# A nanobody against the RQC P-site tRNA stabilizing factor

The target, the RQC P-site tRNA stabilizing factor from a Clostridiales bacterium: MRIDKFLKVSRIIKRRTIANEAADNGRISVNGKVVKPSYDIKINDIVEIKFGDQTSKFKITAIPTKQSVRTDEVAEMID

The starting binder, a 124-residue nanobody: QVQLQESGGGLEQAGDSLRLSCAASGLTSRSGGSGWFRQAPGKEREFVAYIRLSDGSTYYTNSVKGRFTISRDNAKNTVYLQMNSLKPEDTAVYYCARALVPLLGFRPDDMTYWGQGTQVTVSS

The predicted pose of the binder on its target:
């Protein structure tokens, strides 16, 4: 699953244009490396999302099987 | 599971004050923020106020600036909306909401979790 689709399906960033812009502008890192919107997610990936001076961090715990899921089914938020 | 529970709604007179509370459970992260939206009968849900949980920065829709104050108690995992100088136009169901990432805007679609809502009614 592409990371931009994951963010929408998991409800972390439901607006597709915001998710795509974040990845295209280098604001999304996986395991310490900046990724493209097309990055294929893996279980246990550590994702960081940056907007200005703010960061959100989470671990992918499952790959979604539906078009929309609860965030806590597929991700664990990390401080 | 993550749950948001609003409380403090009720019937008030114009000019009175009311404080809403939103208690969160099942989520310990300080990422993103929490806010309030409202929906009057026959209208779309609209942004009222938002607070970033990491640094306490606050944001308000223009019609409530100077009258409403959003605040947080991170130890209690609770967000408050102090509503002063209430007007009949403030009558709505007020929803607590939580975003997990920093926001560029304050649309309902930017929120990950929602409460069930609490009714606020302001009579003339």
């Amino acid at each position: 699953m592409r990371i931009d689709k994951f963010l929408k399906v998991s409800r972390i960033i439901k607006r597709r244009t915001i998710a795509n812009e974040a990845a295209d502008n280098g604001r999304i890192s996986v395991n310490g490396k900046v990724v493209k919107p097309s990055y294929d997610i893996k279980i246990n990936d550590i994702v960081e999302i940056k907007f200005g001076d703010q960061t959100s961090k989470f671990k992918i715990t499952a790959i979604p099987t539906k078009q929309s899921v609860r965030t806590d089914e597929v991700a664990e938020m990390i401080d | 599971q993550v749950q948001l529970q609003e409380s403090g709604g009720g019937l008030e007179q114009a000019g009175d004050s009311l404080r809403l509370s939103c208690a969160a459970s099942g989520l310990t992260s300080r990422s993103g923020g929490s806010g309030w939206f409202r929906q009057a009968p026959g209208k779309e849900r609209e942004f009222v106020a938002y607070i970033r949980l990491s640094d306490g920065s606050t944001y308000y829709t223009n019609s409530v600036k100077g009258r409403f104050t959003i605040s947080r108690d991170n130890a209690k995992n609770t967000v408050y909306l102090q509503m002063n100088s209430l007007k009949p136009e403030d009558t709505a169901v007020y929803y607590c909401a939580r975003a997990l990432v920093p926001l560029l805007g304050f649309r309902p679609d930017d929120m990950t979790y929602w409460g069930q809502g609490t009714q606020v009614t302001v009579s003339s």

The site combines a basic loop (Arg11 to Arg15), hydrophobic side chains (Ile13, Ile49, Phe51, Met77) and polar groups around Gln54, Ser56 and Asp79. The binder's CDR1 lies by target Asp79 and CDR2 by target Gln54, while CDR3 reaches from the strands to the basic loop. Numbering is sequential along each chain, not by an antibody scheme.

All structures and outcomes here are a model's predictions, plausible but untested. Each design is made from the best so far, the incumbent, and compared with it.

## CDR2 and CDR3 across the strands and basic loop

With R52K, L100F and T112A, predicted binding underperforms the incumbent's. In the starting binder, Arg52 rests on target Gln54, Leu100 lies against target Thr71 and Met77, and Thr112 hydrogen-bonds to the backbone of target Arg11. Alanine lacks threonine's hydroxyl and phenylalanine may crowd the leucine site, but the variant has no reliable pose to check either idea against.

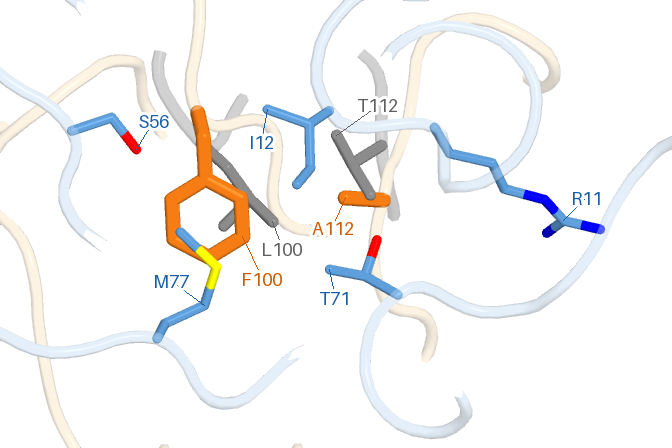
L100F and T112A near target Arg11, Thr71 and Met77, with old side chains gray, new ones orange and target residues blue. Throughout, dashed lines are the polar contacts of just the one model drawn; the discussion ignores those that don't recur across predictions.

Relative to the incumbent, V101I with R107E makes a poorer predicted binder. Binder Val101 touches target Ile13, and binder Arg107 sits beside the like charge of target Arg15. Reversing that charge looks attractive, but it may sacrifice arginine's packing, or the larger isoleucine may cancel any benefit. The variant cannot be placed well enough to tell.

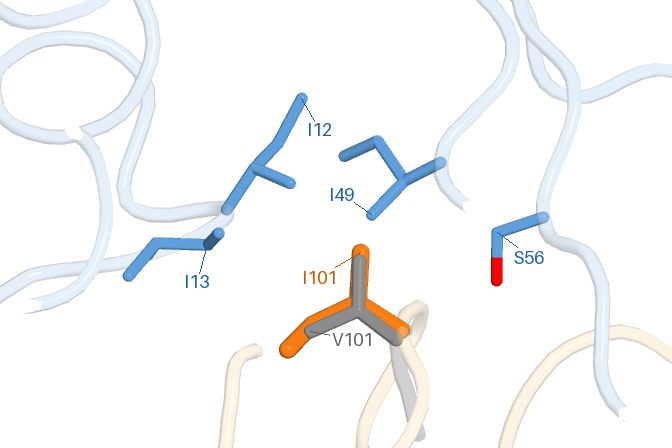
V101I among target Ile12, Ile13, Ile49 and Ser56.

For S54G with Y113P, the computed binding outlook is strongly negative. Glycine removes the hydroxyl of binder Ser54, which bonds to target Gln54. Binder Tyr113 only grazes target Thr71 and Asp72, so any harm from proline may come through the backbone at the base of CDR3. The new geometry is uncertain.

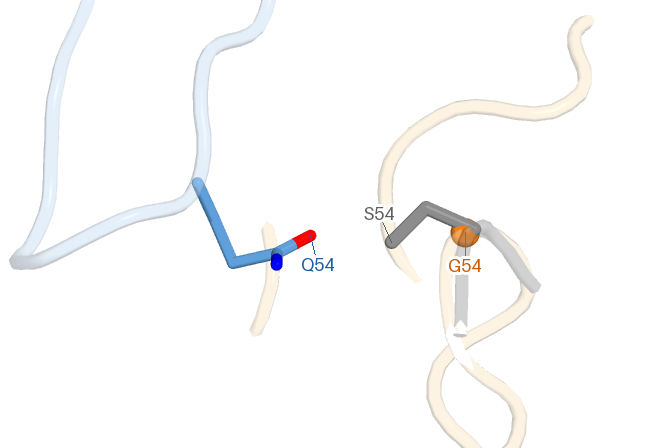
S54G beside target Gln54, with the variant laid onto the earlier design's pose.

Modelling places P102F with L104G far above the incumbent. Binder Pro102 and Leu104 both start against target Phe51; afterwards Phe102 holds that contact and Gly104 hardly reaches it. Binder Arg52 also gains a salt bridge to target Asp53, and binder Val101 adds packing on target Ile49 and Ser56. Pairing aromatic rings while removing nearby bulk may seat the loop better, though neither replacement can be credited alone. Both are carried forward.

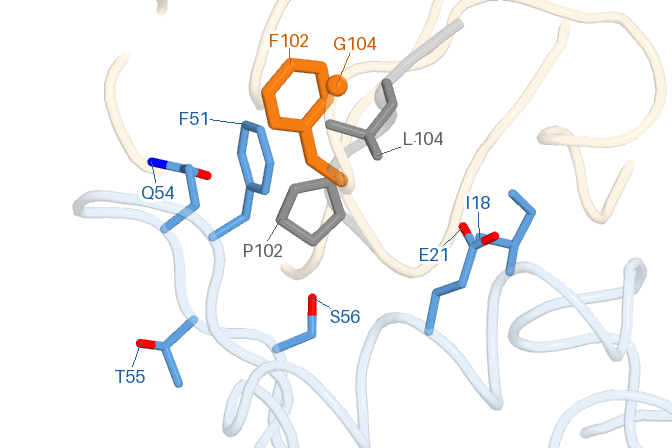
P102F and L104G around target Phe51, Gln54 and Ser56.

The L100M, G104F variant is likely to bind much less avidly than the new incumbent. Binder Leu100 combines its packing with a backbone hydrogen bond to target Ser56, and flexible methionine may support that arrangement poorly. Phenylalanine meanwhile restores bulk at binder position 104. With no dependable pose, both remain suspects.

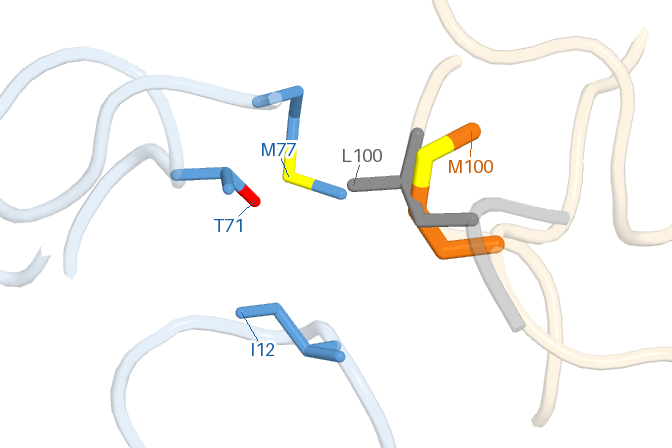
L100M near target Ile12, Thr71 and Met77.

If R52T and L100S are introduced, the target is expected to find the binder a looser partner. Binder Thr52 still touches target Gln54 but loses the salt bridge to Asp53. Binder Ser100 meets target Ile12, giving up Thr71, Met77 and the bond to Ser56. CDR1 gains hydrogen bonds to target Ser56 and Lys57, apparently too little to repay the lost charge pair and hydrophobic packing.

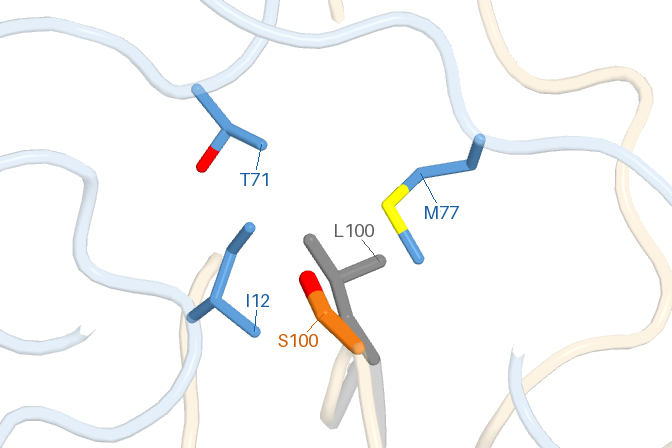
L100S with target Ile12, Thr71 and Met77.

## CDR1 at the target's C-terminus, with CDR3 alongside

In predicted binding, the design with T28R, G104S and M111E falls far short of the incumbent. Binder Thr28 and Gly104 make only glancing contacts, while binder Met111 bonds through its backbone to target Lys14. Arginine near target Asp79 and glutamate near Lys14 look complementary, yet no convincing complex emerges, and the contacts leave the loss unexplained.

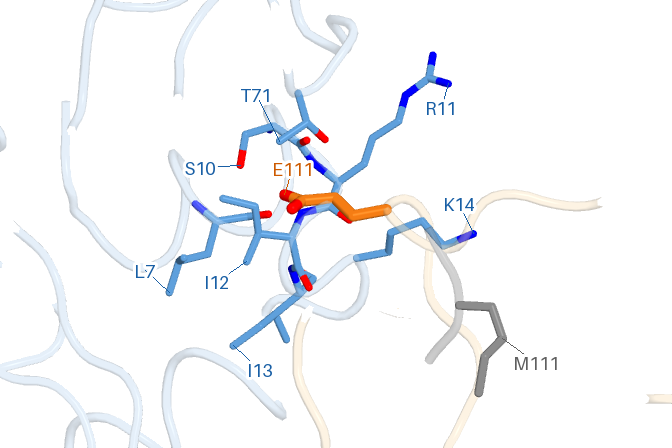
M111E by target Arg11 to Lys14, with the variant laid onto the earlier design's pose.

Compared with the incumbent, S31T, V101I and G104L give a much poorer binder in the model. Binder Thr31 only brushes target Ser56, where serine packed, and binder Leu104 finds no stable partner. Binder Ile101 reaches target Phe51 but leaves Ile49 and Ser56. The binder also loses Leu100's bond to target Ser56, Phe102's contact with target Phe51 and Leu103's with target Ile13, suggesting that added bulk unseats CDR3.

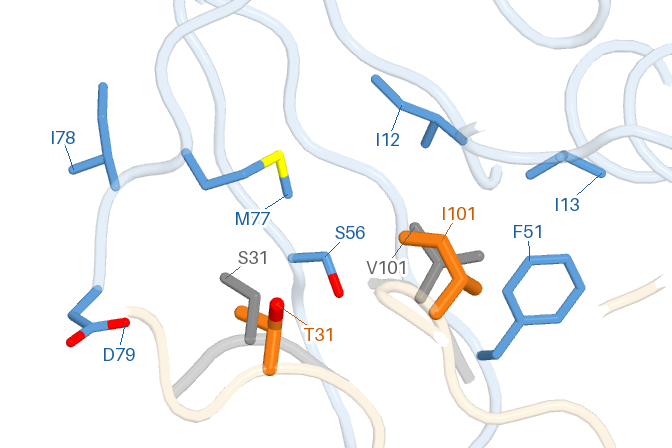
V101I and S31T with target Ile13, Phe51, Ser56 and Met77.

The predicted outlook for R30S, S31N and M111F is positive. Binder Ser30 keeps the backbone hydrogen bond to target Asp79 and also bonds to it through the side chain. Binder Asn31 stays on target Ser56, adds Met77 and hydrogen-bonds to the backbones of Lys57 and Ile78, a span well suited to an amide. Binder Ser29 picks up target Met77, and binder Phe111 retains the backbone bond to target Lys14. The new contacts point to CDR1, although no replacement is isolated. All three join the incumbent.

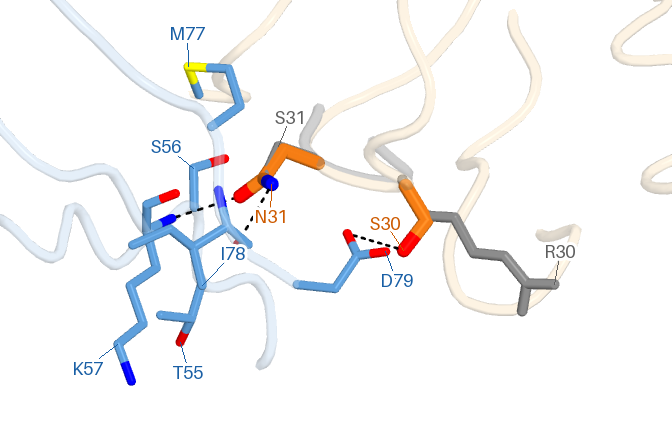
S31N and R30S against target Ser56, Lys57, Met77, Ile78 and Asp79.

The calculation puts T28R, S29R and T112E far below this incumbent. Binder Ser29 lies against target Met77, where arginine may not fit. Glutamate could in principle pair with target Arg11, but it cannot donate a hydrogen bond to that residue's backbone as binder Thr112 can. These are inferences, since the variant's placement is unresolved.

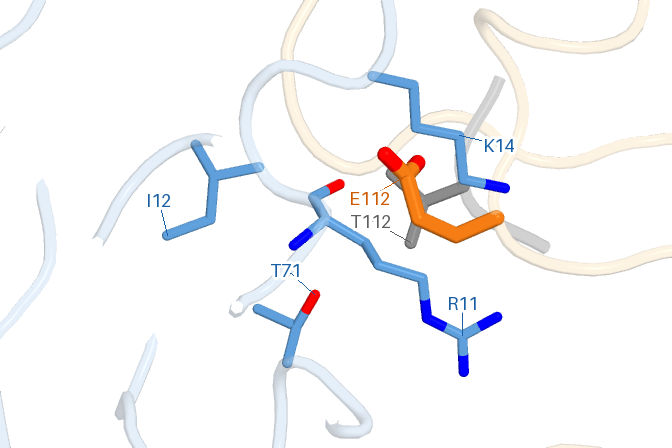
T112E near target Arg11, Ile12, Lys14 and Thr71.

The V101I, T112S variant is likely to bind far less avidly than the incumbent. Binder Ser112 preserves the contacts with target Arg11, and binder Ile101 keeps valine's partners while adding target Ile12. The losses are nearby: binder Leu100 lets go of target Ser56 and Met77, and binder Asn31 loses its bond to target Lys57. A new bond from binder Tyr113 to the backbone of target Thr71 seems not to compensate. An extra methyl group may displace its neighbours, which fits every design containing V101I, though none tests it alone.

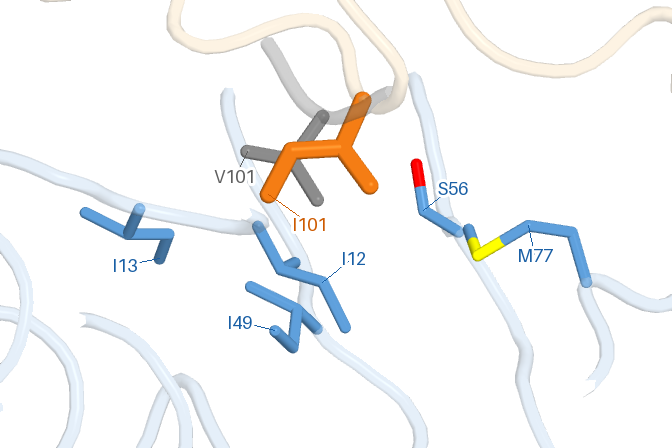
V101I among target Ile12, Ile13, Ile49, Ser56 and Met77.

With G104M and F111W built in, the target is predicted to find a much looser partner. Both add volume, one near target Phe51 and the other where the binder's backbone meets target Lys14. There is no trustworthy pose, but crowding or lost backbone freedom would fit the other designs that replace binder Gly104.

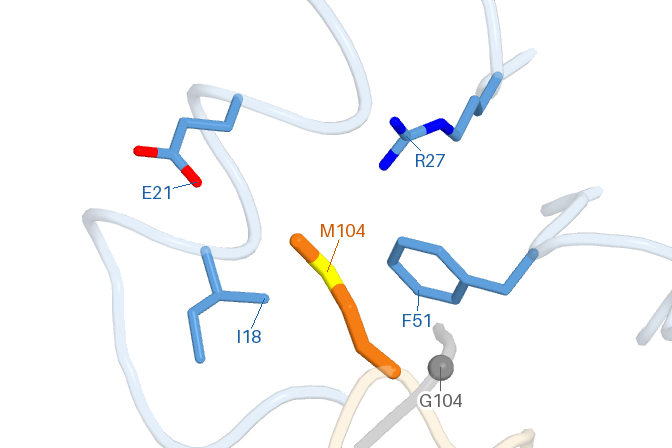
G104M near target Ile18, Glu21, Arg27 and Phe51.

## Binder position 31 and the polar contacts

Modelled binding with N31E and T112V lags far behind the incumbent's. Glutamate lacks the amide donor that binder Asn31 offers the backbone around target Lys57 and Ile78. Valine keeps the shape of binder Thr112 but has no hydroxyl for target Arg11. Lost hydrogen bonds are a reasonable explanation, though the model settles on no clear arrangement.

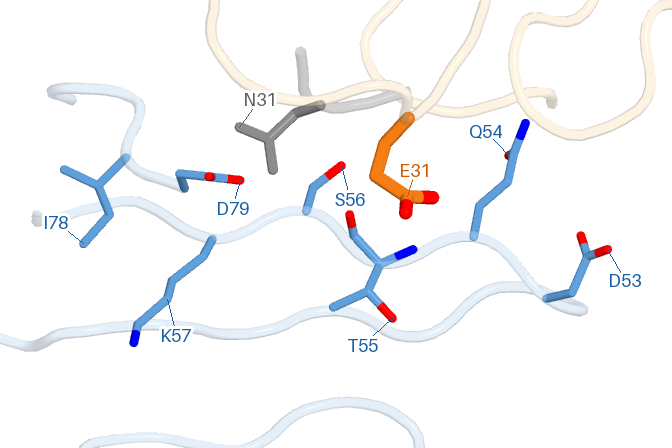
N31E beside target Ser56, Lys57, Ile78 and Asp79.

Relative to the incumbent, S29V, N31I and D110E make a far poorer predicted binder. Binder Ile31 keeps only target Met77, a contact that position 29 loses on becoming valine. Binder Glu110 trades a marginal contact with target Arg15 for one with Ile18. Despite some gains elsewhere, binder Ser30 loses its backbone bond to target Asp79, and binder Arg52 its salt bridge. Hydrophobic side chains seem a poor substitute for CDR1's polar network.

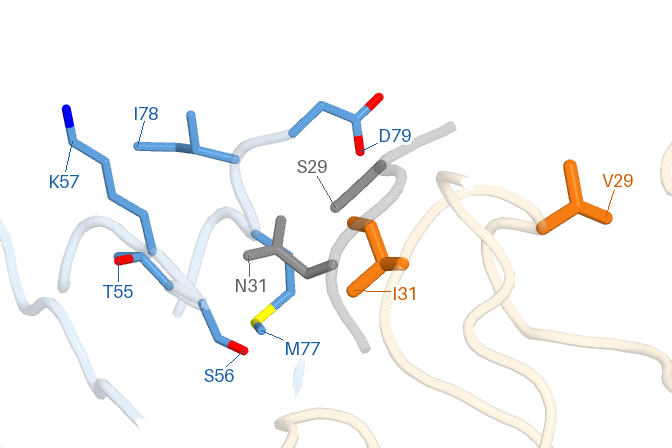
N31I and S29V with target Lys57, Met77, Ile78 and Asp79.

For N31K with R52H, the binding outlook is likely neutral, and the incumbent stays. Binder Lys31 gives up asparagine's hydrogen bonds and merely skims target Ile78 and Asp79. Binder His52 exchanges the salt bridge for a hydrogen bond to target Gln54, which binder Asp55 now bonds to as well. Gains in CDR2 may offset losses in CDR1.

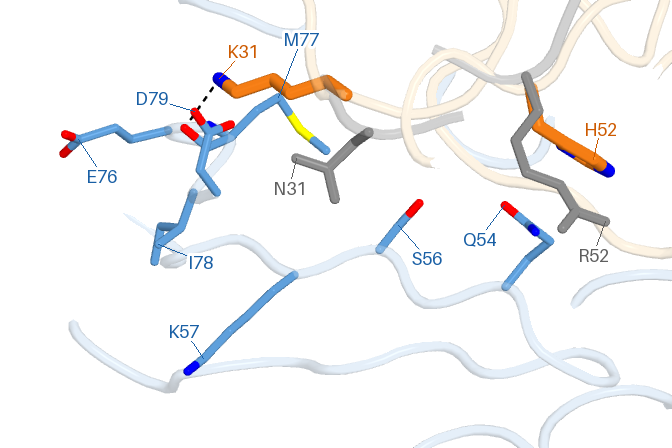
N31K and R52H near target Gln54, Ile78 and Asp79.

Prediction ranks T28K, N31R and V101Y far below the incumbent. Tyrosine is much larger than binder Val101, which nestles against target Ile13, Ile49 and Ser56, and arginine is unlikely to reproduce the short bridge made by binder Asn31. The variant's position is too uncertain to divide the blame.

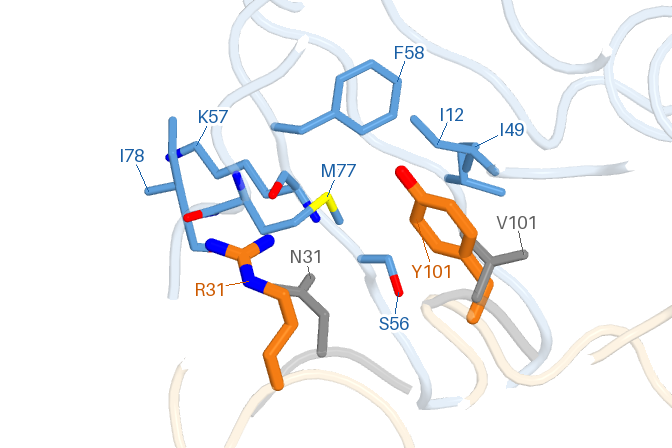
N31R and V101Y by target Ile49, Ser56, Lys57 and Ile78, with the variant laid onto the earlier design's pose.

## The whole interface

The best design carries R30S, S31N, P102F, L104G and M111F. It is predicted to bind far better than the start, with a confidently modelled interface.

Its sequence: QVQLQESGGGLEQAGDSLRLSCAASGLTSSNGGSGWFRQAPGKEREFVAYIRLSDGSTYYTNSVKGRFTISRDNAKNTVYLQMNSLKPEDTAVYYCARALVFLGGFRPDDFTYWGQGTQVTVSS

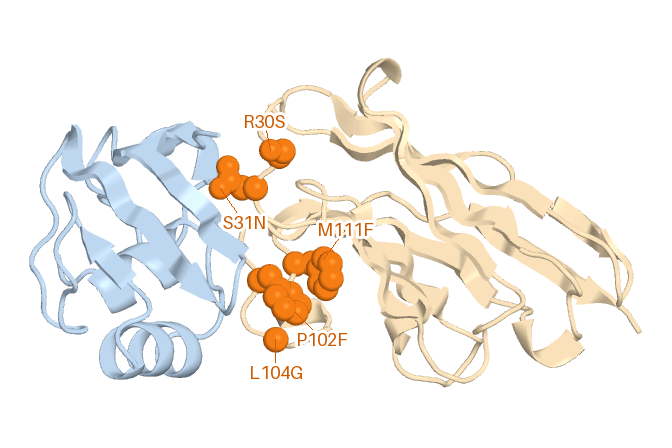
The final complex, with the target pale blue, the binder pale orange and side chains that differ from the start as orange spheres.

The predictions favor a closely fitted hydrophobic stretch in the binder's CDR3: leucine at 100 against target Thr71 and Met77, compact valine at 101 against target Ile13 and Ile49, phenylalanine at 102 and leucine at 103 against target Phe51, then glycine at 104.

Around it they favor short polar side chains, with binder Ser30 bonding to target Asp79, and binder Asn31 and Thr112 to the target's backbone. Binder Phe111 holds target Lys14 through its own backbone. Binder Arg52 pairs with target Asp53, although histidine there, together with lysine at 31, does about as well.

Because replacements always come in groups, the cautions are inferences: avoid added bulk at binder positions 101 and 104, hydrophobic side chains in place of CDR1's hydrogen bonds, and new charges justified only by an opposite charge nearby.